Engineer: The target is a protein from Clostridiaceae annotated as a predicted transcriptional regulator: MDDNNCIMIHNGIPYKCSISLALSVIGGKWKPLILWHLKDKVLRFGELKRSLDNITQKILTQQLRELESDGLINRHIYTQIPPKVEYSLTEKGNTVVPILEIISKWGAGYCSSLSVNNSKKL

The starting minibinder is: SEEEANLEEVQKYLSAREIERIFRRLRPKGISRARFYRLAAAALRADPDLPWEEVHDIVEAILDQ

This is the structural model for those sequences.
């Protein structure tokens, strides 16, 4: 692994591990879910909020700003009346979707293993 | 009046403090209260969950056209 010529800094924090860097960008409770719900979609703020069960307006606002700042989502403001703002994945943001698909498959497999173990105890 | 009706609509979604915060930030761009309330009401009718920060940015984008 040759990271000597690659300076991995995010928000002023240096990283030696690329997994740690990736998690600093797309990790946490909400960012992966936001990116997932934008797969092949363009959504307004309220649509995202409703898709994310129990996210507050304040938290969603901050998450969207961070994703936009990191270049993973587009924020399009349409000035024709009635005006609106819409969110979509950038080209870079779309590169995260296959990763989330793999995470989803892993989670489903993990869930299935729990069901088998619980059945054996009955 | 139309202005009063639009203010009442905006007040369904935003606090008085938030409304004044947005207007104060936009005032240097020359927007009237009547126009601000009309644009904000239109945006909030279309997306009632918009936070005050997004309402600010939407109206600002219109003024910057």
């Amino acid at each position: 692994m040759d990271d000597n010529n690659c300076i991995m800094i995010h928000n002023g924090i240096p990283y030696k591990c690329s997994i740690s860097l990736a998690l600093s960008v797309i990790g946490g409770k909400w960012k992966p879910l936001i990116l997932w719900h934008l797969k092949d979609k363009v959504l307004r703020f309220g649509e995202l909020k409703r898709s994310l069960d129990n996210i507050t307006q304040k938290i969603l606002t901050q998450q969207l700003r961070e994703l936009e700042s990191d270049g993973l989502i587009n924020r399009h403001i349409y000035t024709q009346i009635p005006p609106k703002v819409e969110y979509s994945l950038t080209e870079k943001g779309n590169t995260v979707v296959p990763i989330l698909e793999i995470i989803s498959k892993w989670g489903a497999g993990y869930c299935s293993s729990l069901s088998v173990n619980n059945s054996k105890k009955l | 009046s139309e202005e009063e009706a639009n203010l009442e609509e905006v007040q369904k979604y935003l606090s008085a403090r938030e409304i004044e915060r947005i207007f104060r930030r936009l005032r240097p761009k020359g927007i009237s209260r009547a126009r601000f309330y009309r644009l904000a009401a239109a945006a909030l009718r279309a997306d009632p969950d918009l936070p005050w920060e997004e309402v600010h940015d939407i109206v600002e984008a219109i003024l910057d056209q």

Analyst: All structures and binding changes here are computed predictions, not experimental observations.

Engineer: What happens with Ile62Thr and Gln65Asn, near the binder's C-terminus?

Analyst: The pair is predicted to impair binding. Ile62 rests against target Thr79 and Pro83, which the smaller threonine hardly reaches. Asn65 adds a hydrogen bond to Thr79, but binder Glu54 and Asp57 lose their salt bridges to target Arg65. Neither substitution can be blamed alone.

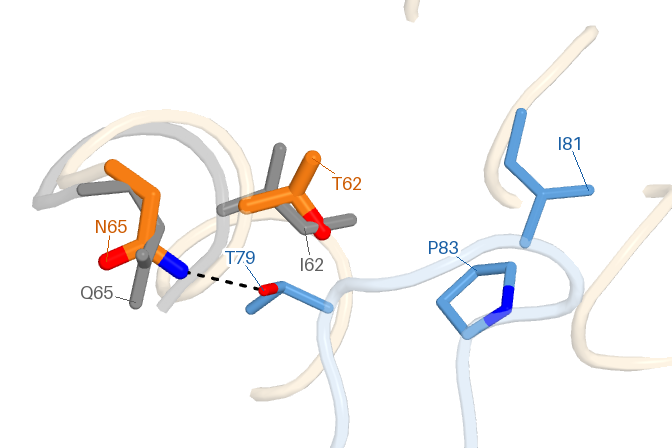
Ile62Thr and Gln65Asn near target Thr79, Ile81 and Pro83, with old side chains gray, new ones orange and target residues blue. In every panel, a dashed line is a polar contact in that particular model; the text goes by what most predictions agree on, which may be fewer bonds.

Engineer: How about Ala43Phe in helix 3, with Gln65Phe?

Analyst: Computed binding drops sharply. Ala43 only grazes target Pro83, and Gln65 lies against target Thr79. With both rings present there is no reliable bound structure, so crowding is only a guess.

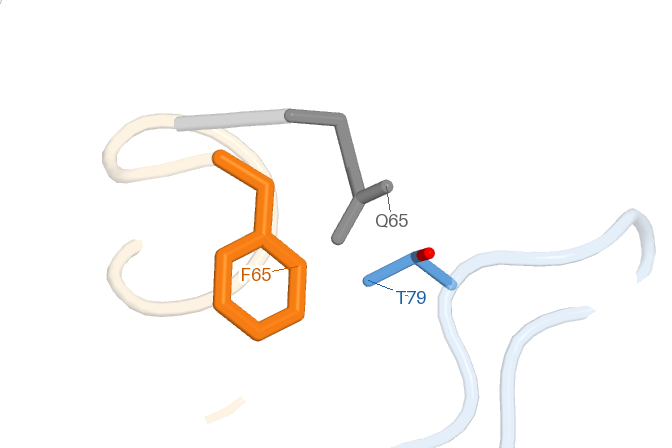
Gln65Phe beside target Thr79.

Engineer: And Asp49Asn, in the loop between helices 3 and 4?

Analyst: That candidate is predicted to bind far more weakly. Asparagine keeps the contacts with target Gly46 and Lys49 and the backbone hydrogen bond to target Gln57, but loses the salt bridge to target Arg50. Since the shape hardly changes, negative charge probably matters beside this basic patch.

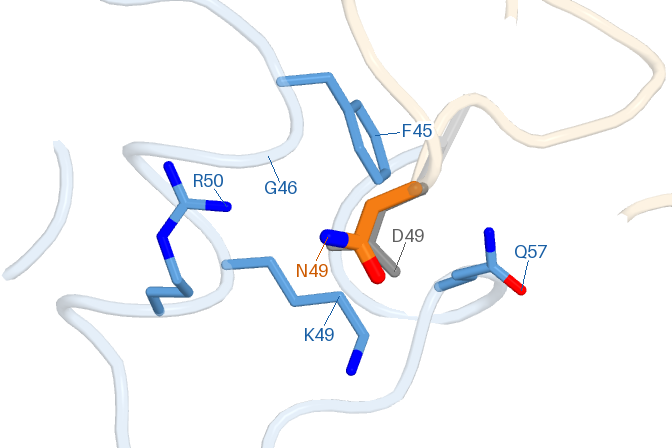
Asp49Asn among target Gly46, Lys49, Arg50 and Gln57.

Engineer: What does Ala61Phe do in helix 4?

Analyst: It is predicted to impair binding severely. Alanine touches target Ile77, while phenylalanine also reaches target Thr79, and binder Ala46 meets target Pro82. The added contacts don't explain the loss, though the ring may be too bulky here.

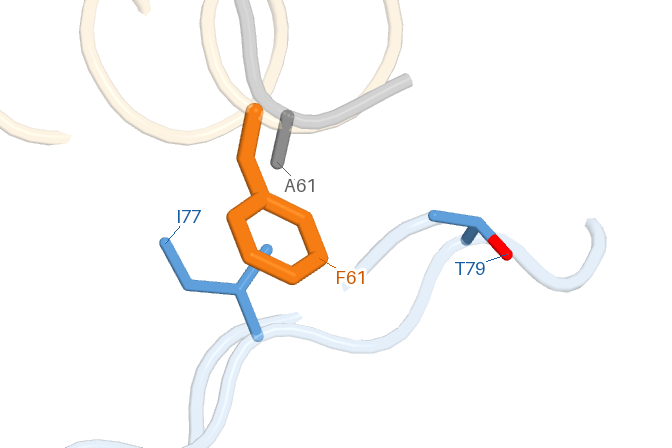
Ala61Phe beside target Ile77 and Thr79.

Engineer: Suppose we combine Ala46Val in helix 3 with Glu54Asp in helix 4?

Analyst: Computed binding goes up, and this becomes the working design. Position 46 trades a backbone hydrogen bond to target Arg44 for nonpolar contact with target Pro82. Asp54 keeps the salt bridges to target Arg65 and Arg75 and the hydrogen bond to target Tyr87. Binder Asp47 settles against Arg44, while binder Asp57 loses its bridge to Arg65 and Ala61 leaves target Ile77. This candidate alone can't apportion the credit.

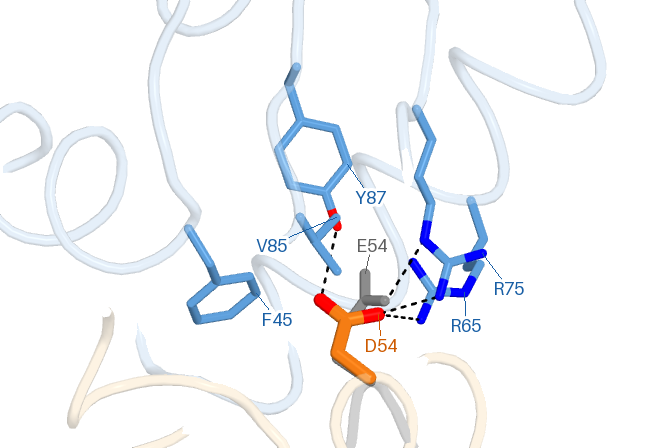
Glu54Asp facing target Arg65, Arg75 and Tyr87.

Engineer: From there, what about Asp54Pro?

Analyst: Predicted binding falls steeply. Both salt bridges and the hydrogen bond disappear, and proline only brushes target Val85 and Tyr87. It offers little in exchange and may also distort the helix.

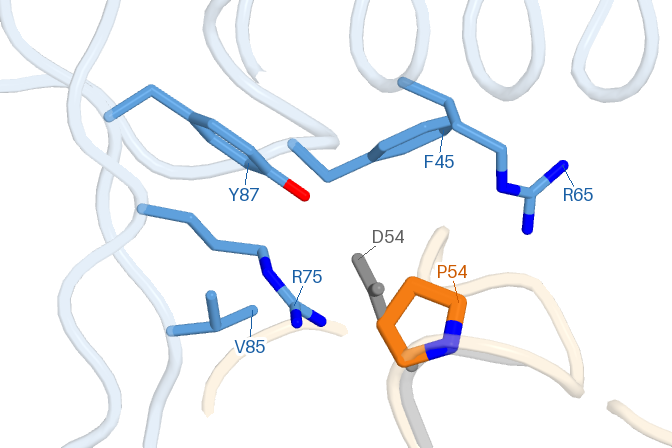
Asp54Pro near target Arg65, Arg75, Val85 and Tyr87.

Engineer: How do Asp47Glu in the loop and Asp57Arg in helix 4 fare?

Analyst: Together they are predicted to impair binding greatly. Asp47 hydrogen-bonds to the backbone of target Phe45 and Gly46, and Asp57 pairs with target Arg75. No dependable complex emerges. A longer acid could miss the backbone, and arginine could repel Arg75, but either might be responsible.

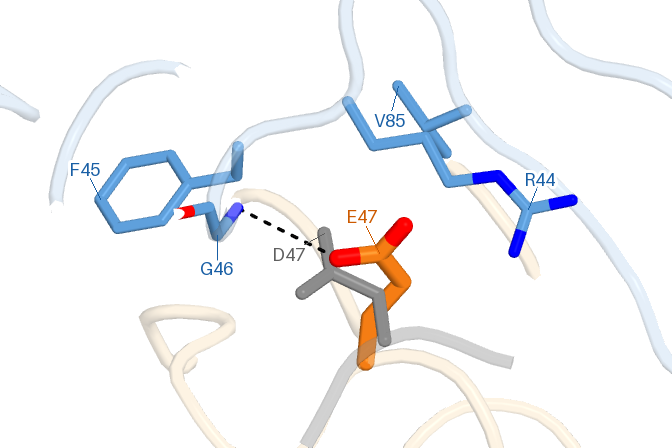
Asp47Glu beside target Arg44, Phe45 and Gly46.

Engineer: What about Asp49Glu?

Analyst: Computed binding is about unchanged, so Asp49 stays. Glutamate keeps the contacts with target Gly46 and Gln57 but lacks the salt bridge to target Arg50. Asparagine lost that bridge too, which suggests that charge in this neighborhood counts for more than one specific pairing.

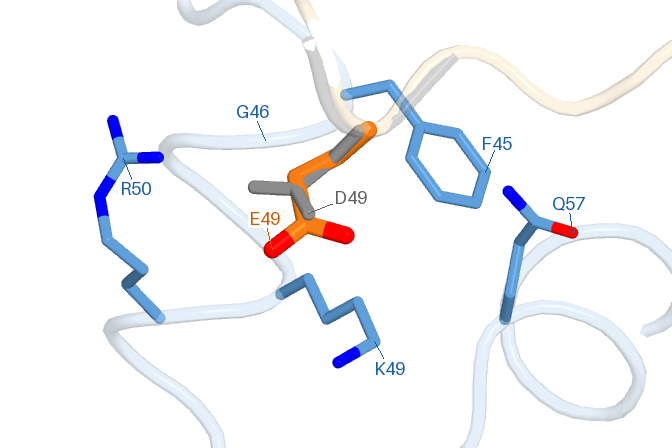
Asp49Glu near target Gly46, Arg50 and Gln57.

Engineer: And Pro51Ser, in the same loop?

Analyst: The candidate is predicted to bind much more weakly. Proline nestles against target Phe45, Gln57 and Thr61, whereas serine retains only Thr61. Lost nonpolar contact and a looser loop are plausible causes.

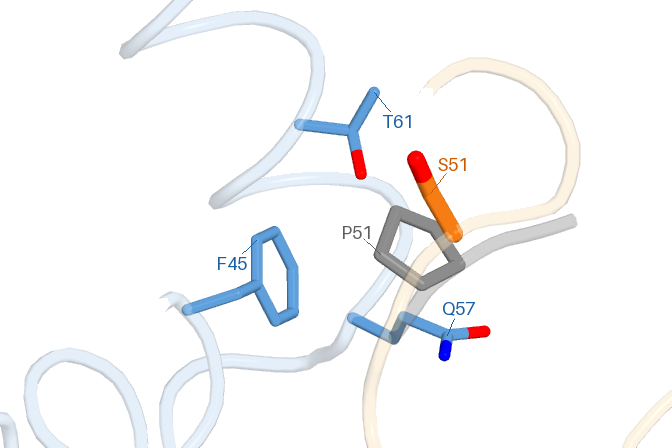
Pro51Ser beside target Phe45, Gln57 and Thr61.

Engineer: What does Pro51Val give?

Analyst: Computed binding again goes far down. Valine touches target Phe45 and Gln57 but misses Thr61. Binder Leu50 also loses its backbone hydrogen bond to Gln57, and Asp54 its bond to target Tyr87. Being nonpolar seems insufficient, and proline's ring probably holds the loop in shape.

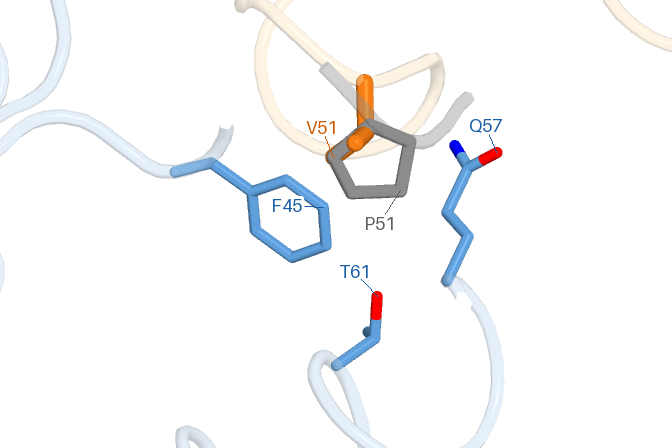
Pro51Val beside target Phe45, Gln57 and Thr61.

Engineer: How does Asp54Met compare?

Analyst: It is predicted to bind about equally well, and isn't kept. Methionine gives up the polar bonds and lies against target Arg75 and Val85. Binder Ala61 regains target Ile77, while Ile58 loses target Lys84. Nonpolar contact can apparently replace the salt bridges here.

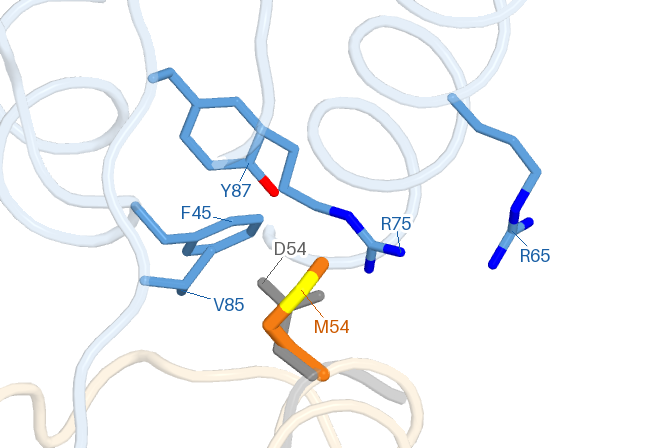
Asp54Met near target Phe45, Arg75 and Val85.

Engineer: And the reversal, Asp54Glu?

Analyst: Predicted binding holds steady, so Asp54 remains. Glutamate has the same target partners, Arg65, Arg75 and Tyr87, and binder Asp57 recovers its bridge to Arg65. With the two acids interchangeable, the earlier gain probably came from Ala46Val.

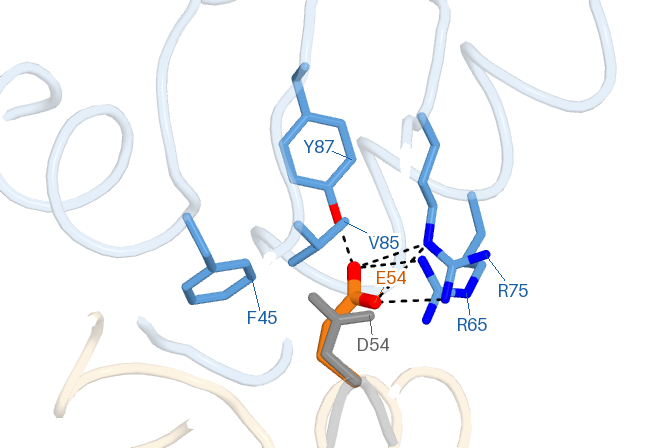
Asp54Glu facing target Arg65, Arg75 and Tyr87.

Engineer: What of Asp49His with Glu53Asn in helix 4?

Analyst: Computed binding goes down a long way. Histidine adds contact with target Phe45 and Lys49 but loses the bridge to Arg50. Position 53 stays at the fringe of target Thr61, Arg65 and Arg75. The result fits a need for charge at 49, although two acids are removed at once.

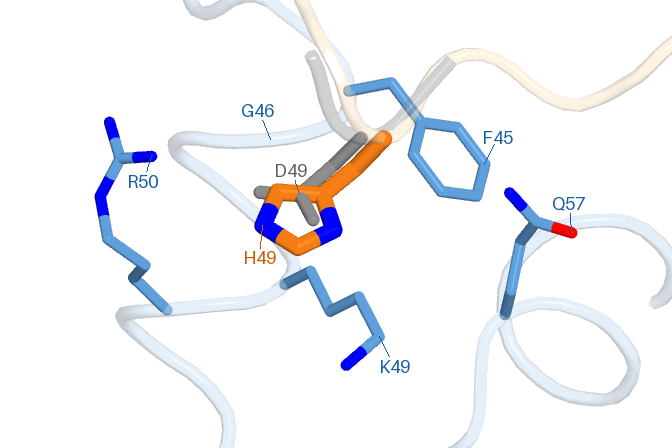
Asp49His among target Phe45, Gly46, Lys49 and Arg50.

Engineer: How about Ala42Ile, in helix 3?

Analyst: It is predicted to leave binding much the same, and Ala42 stays. Alanine skims target Pro82 and Pro83, while isoleucine sits against both and target Ile81. There seems to be room, but filling it brings no clear benefit.

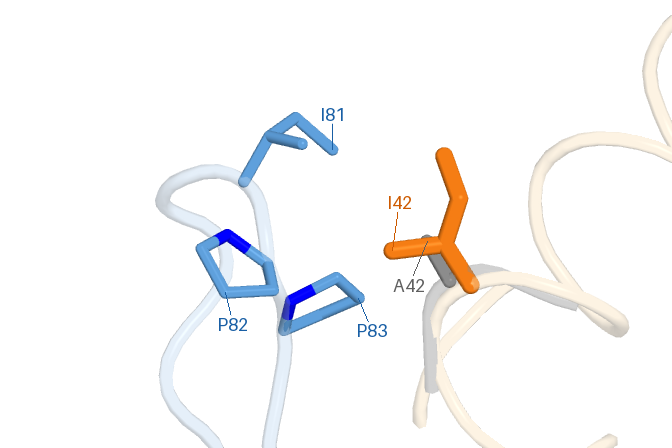
Ala42Ile beside target Ile81, Pro82 and Pro83.

Engineer: And Ile62Leu, in helix 4?

Analyst: Leucine is predicted to bind more weakly. Both side chains touch target Thr79 and Pro83, so the contacts don't explain it. Given the threonine candidate as well, isoleucine's size and shape may simply fit better.

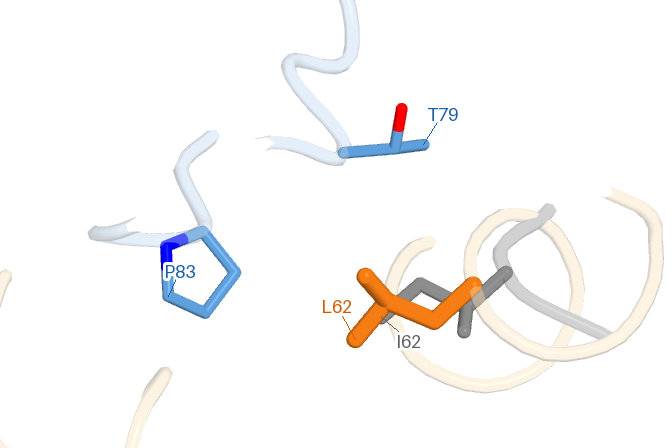
Ile62Leu beside target Thr79 and Pro83.

Engineer: What happens with Asp49Glu and Leu50Arg in the loop?

Analyst: They are predicted to impair binding badly, and no trustworthy arrangement is found. Glu49 alone was tolerated, which points to Leu50Arg or the combination. Leu50 binds target Gln57 through its backbone, and arginine may disturb the loop or bring positive charge too near target Lys49 and Arg50.

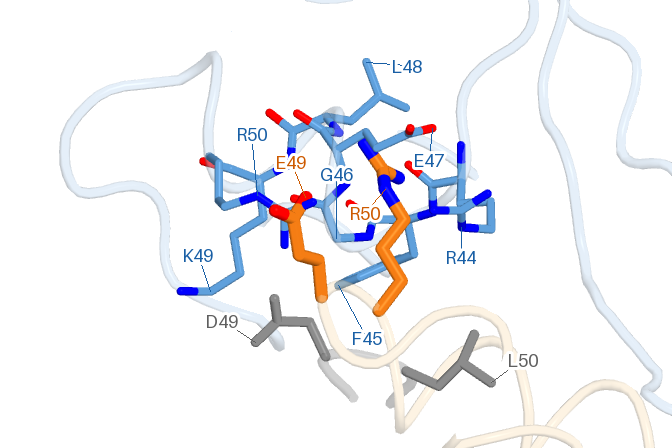
Asp49Glu and Leu50Arg laid onto the earlier design's pose, near target Phe45, Lys49 and Arg50.

Engineer: What about Val46Asp with Asp54Gln?

Analyst: Computed binding goes down. Asp46 still touches target Pro82 and gains a salt bridge and backbone hydrogen bond to target Arg44, but binder Asp47 loses its contact there. Gln54 hydrogen-bonds to target Arg75 and Tyr87 without salt bridges. Position 46 may prefer a nonpolar residue, though the two effects aren't separated.

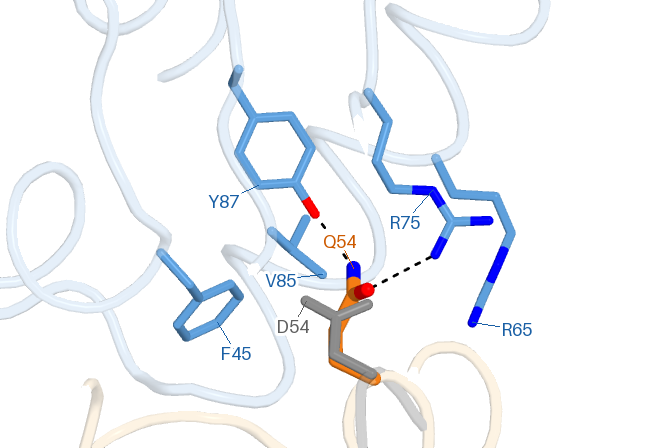
Asp54Gln near target Arg65, Arg75 and Tyr87.

Engineer: And Asp54Ile?

Analyst: It is predicted to improve binding, and becomes the working design. Isoleucine drops the bonds to target Arg65, Arg75 and Tyr87 and fits against target Phe45 and Val85. As with methionine, binder Ala61 regains target Ile77 and Ile58 loses target Lys84. Methionine didn't engage Phe45, so covering that ring may make the difference.

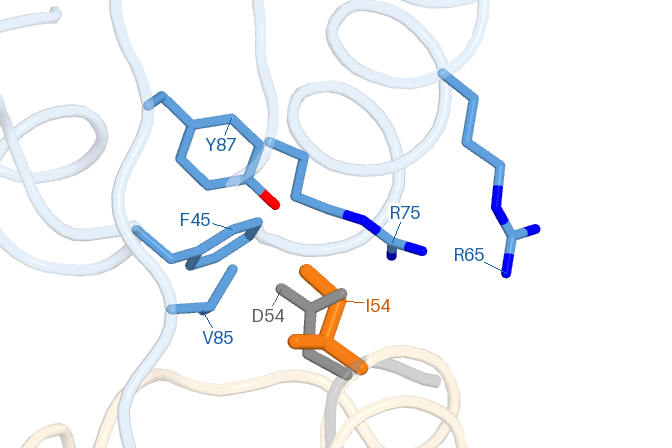
Asp54Ile beside target Phe45, Val85 and Tyr87.

Engineer: How do Asp49Leu and Asp57Met fare on that design?

Analyst: The candidate is predicted to bind far more weakly, with no credible bound structure. Neither nonpolar side chain can replace the salt bridges to target Arg50 and Arg75. That agrees with the pattern at 49, but leaves the share of 57 unknown.

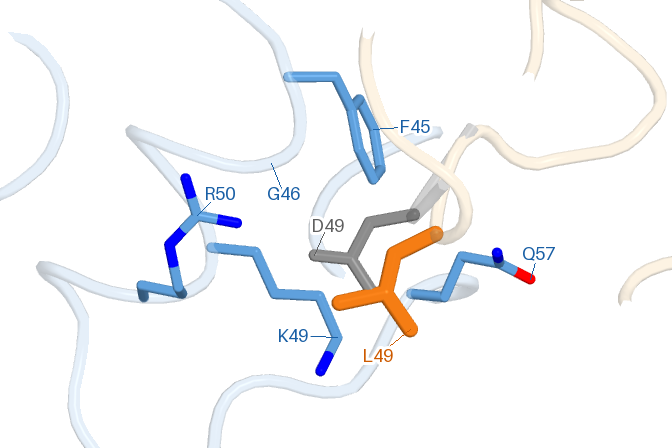
Asp49Leu laid onto the earlier design's pose, near target Gly46, Lys49 and Arg50.

Engineer: Which design comes out best overall?

Analyst: The one carrying Ala46Val and Glu54Ile, which has a confidently modelled interface and is predicted to bind more tightly than the start: SEEEANLEEVQKYLSAREIERIFRRLRPKGISRARFYRLAAAALRVDPDLPWEIVHDIVEAILDQ

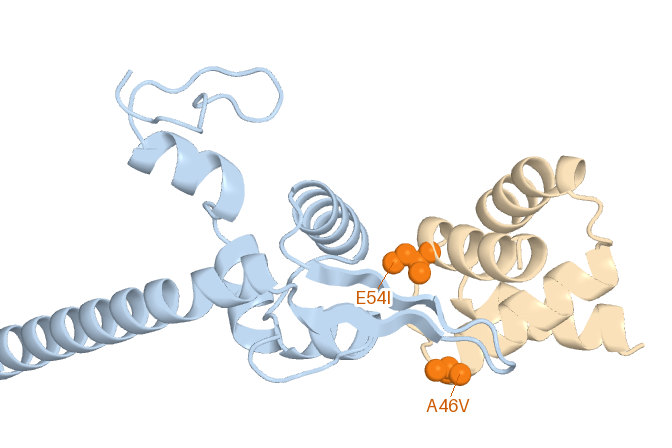
The whole final complex, with the target pale blue, the binder pale orange and side chains that differ from the start as orange spheres.

Engineer: What does this target want from a binder?

Analyst: The predictions favor an acidic, well-shaped loop flanked by snug nonpolar contacts. In the loop, they favor an acid at 49 near target Lys49 and Arg50, and Pro51 against target Phe45, Gln57 and Thr61. Asp47 on the target backbone, Leu50 by target Gln57 and helix 4's Asp57 by target Arg75 look worth keeping, though they were only changed in pairs.

On the helices, they favor Val46 against target Pro82, Ile54 against target Phe45 and Val85, Ile58 against target Pro83 and Val85, a small Ala61 by target Ile77, and Ile62 against target Thr79 and Pro83. They argue against neutralizing 49, replacing Pro51, or putting proline at 54, phenylalanine at 61 or leucine at 62, and more tentatively against arginine at 50 or 57.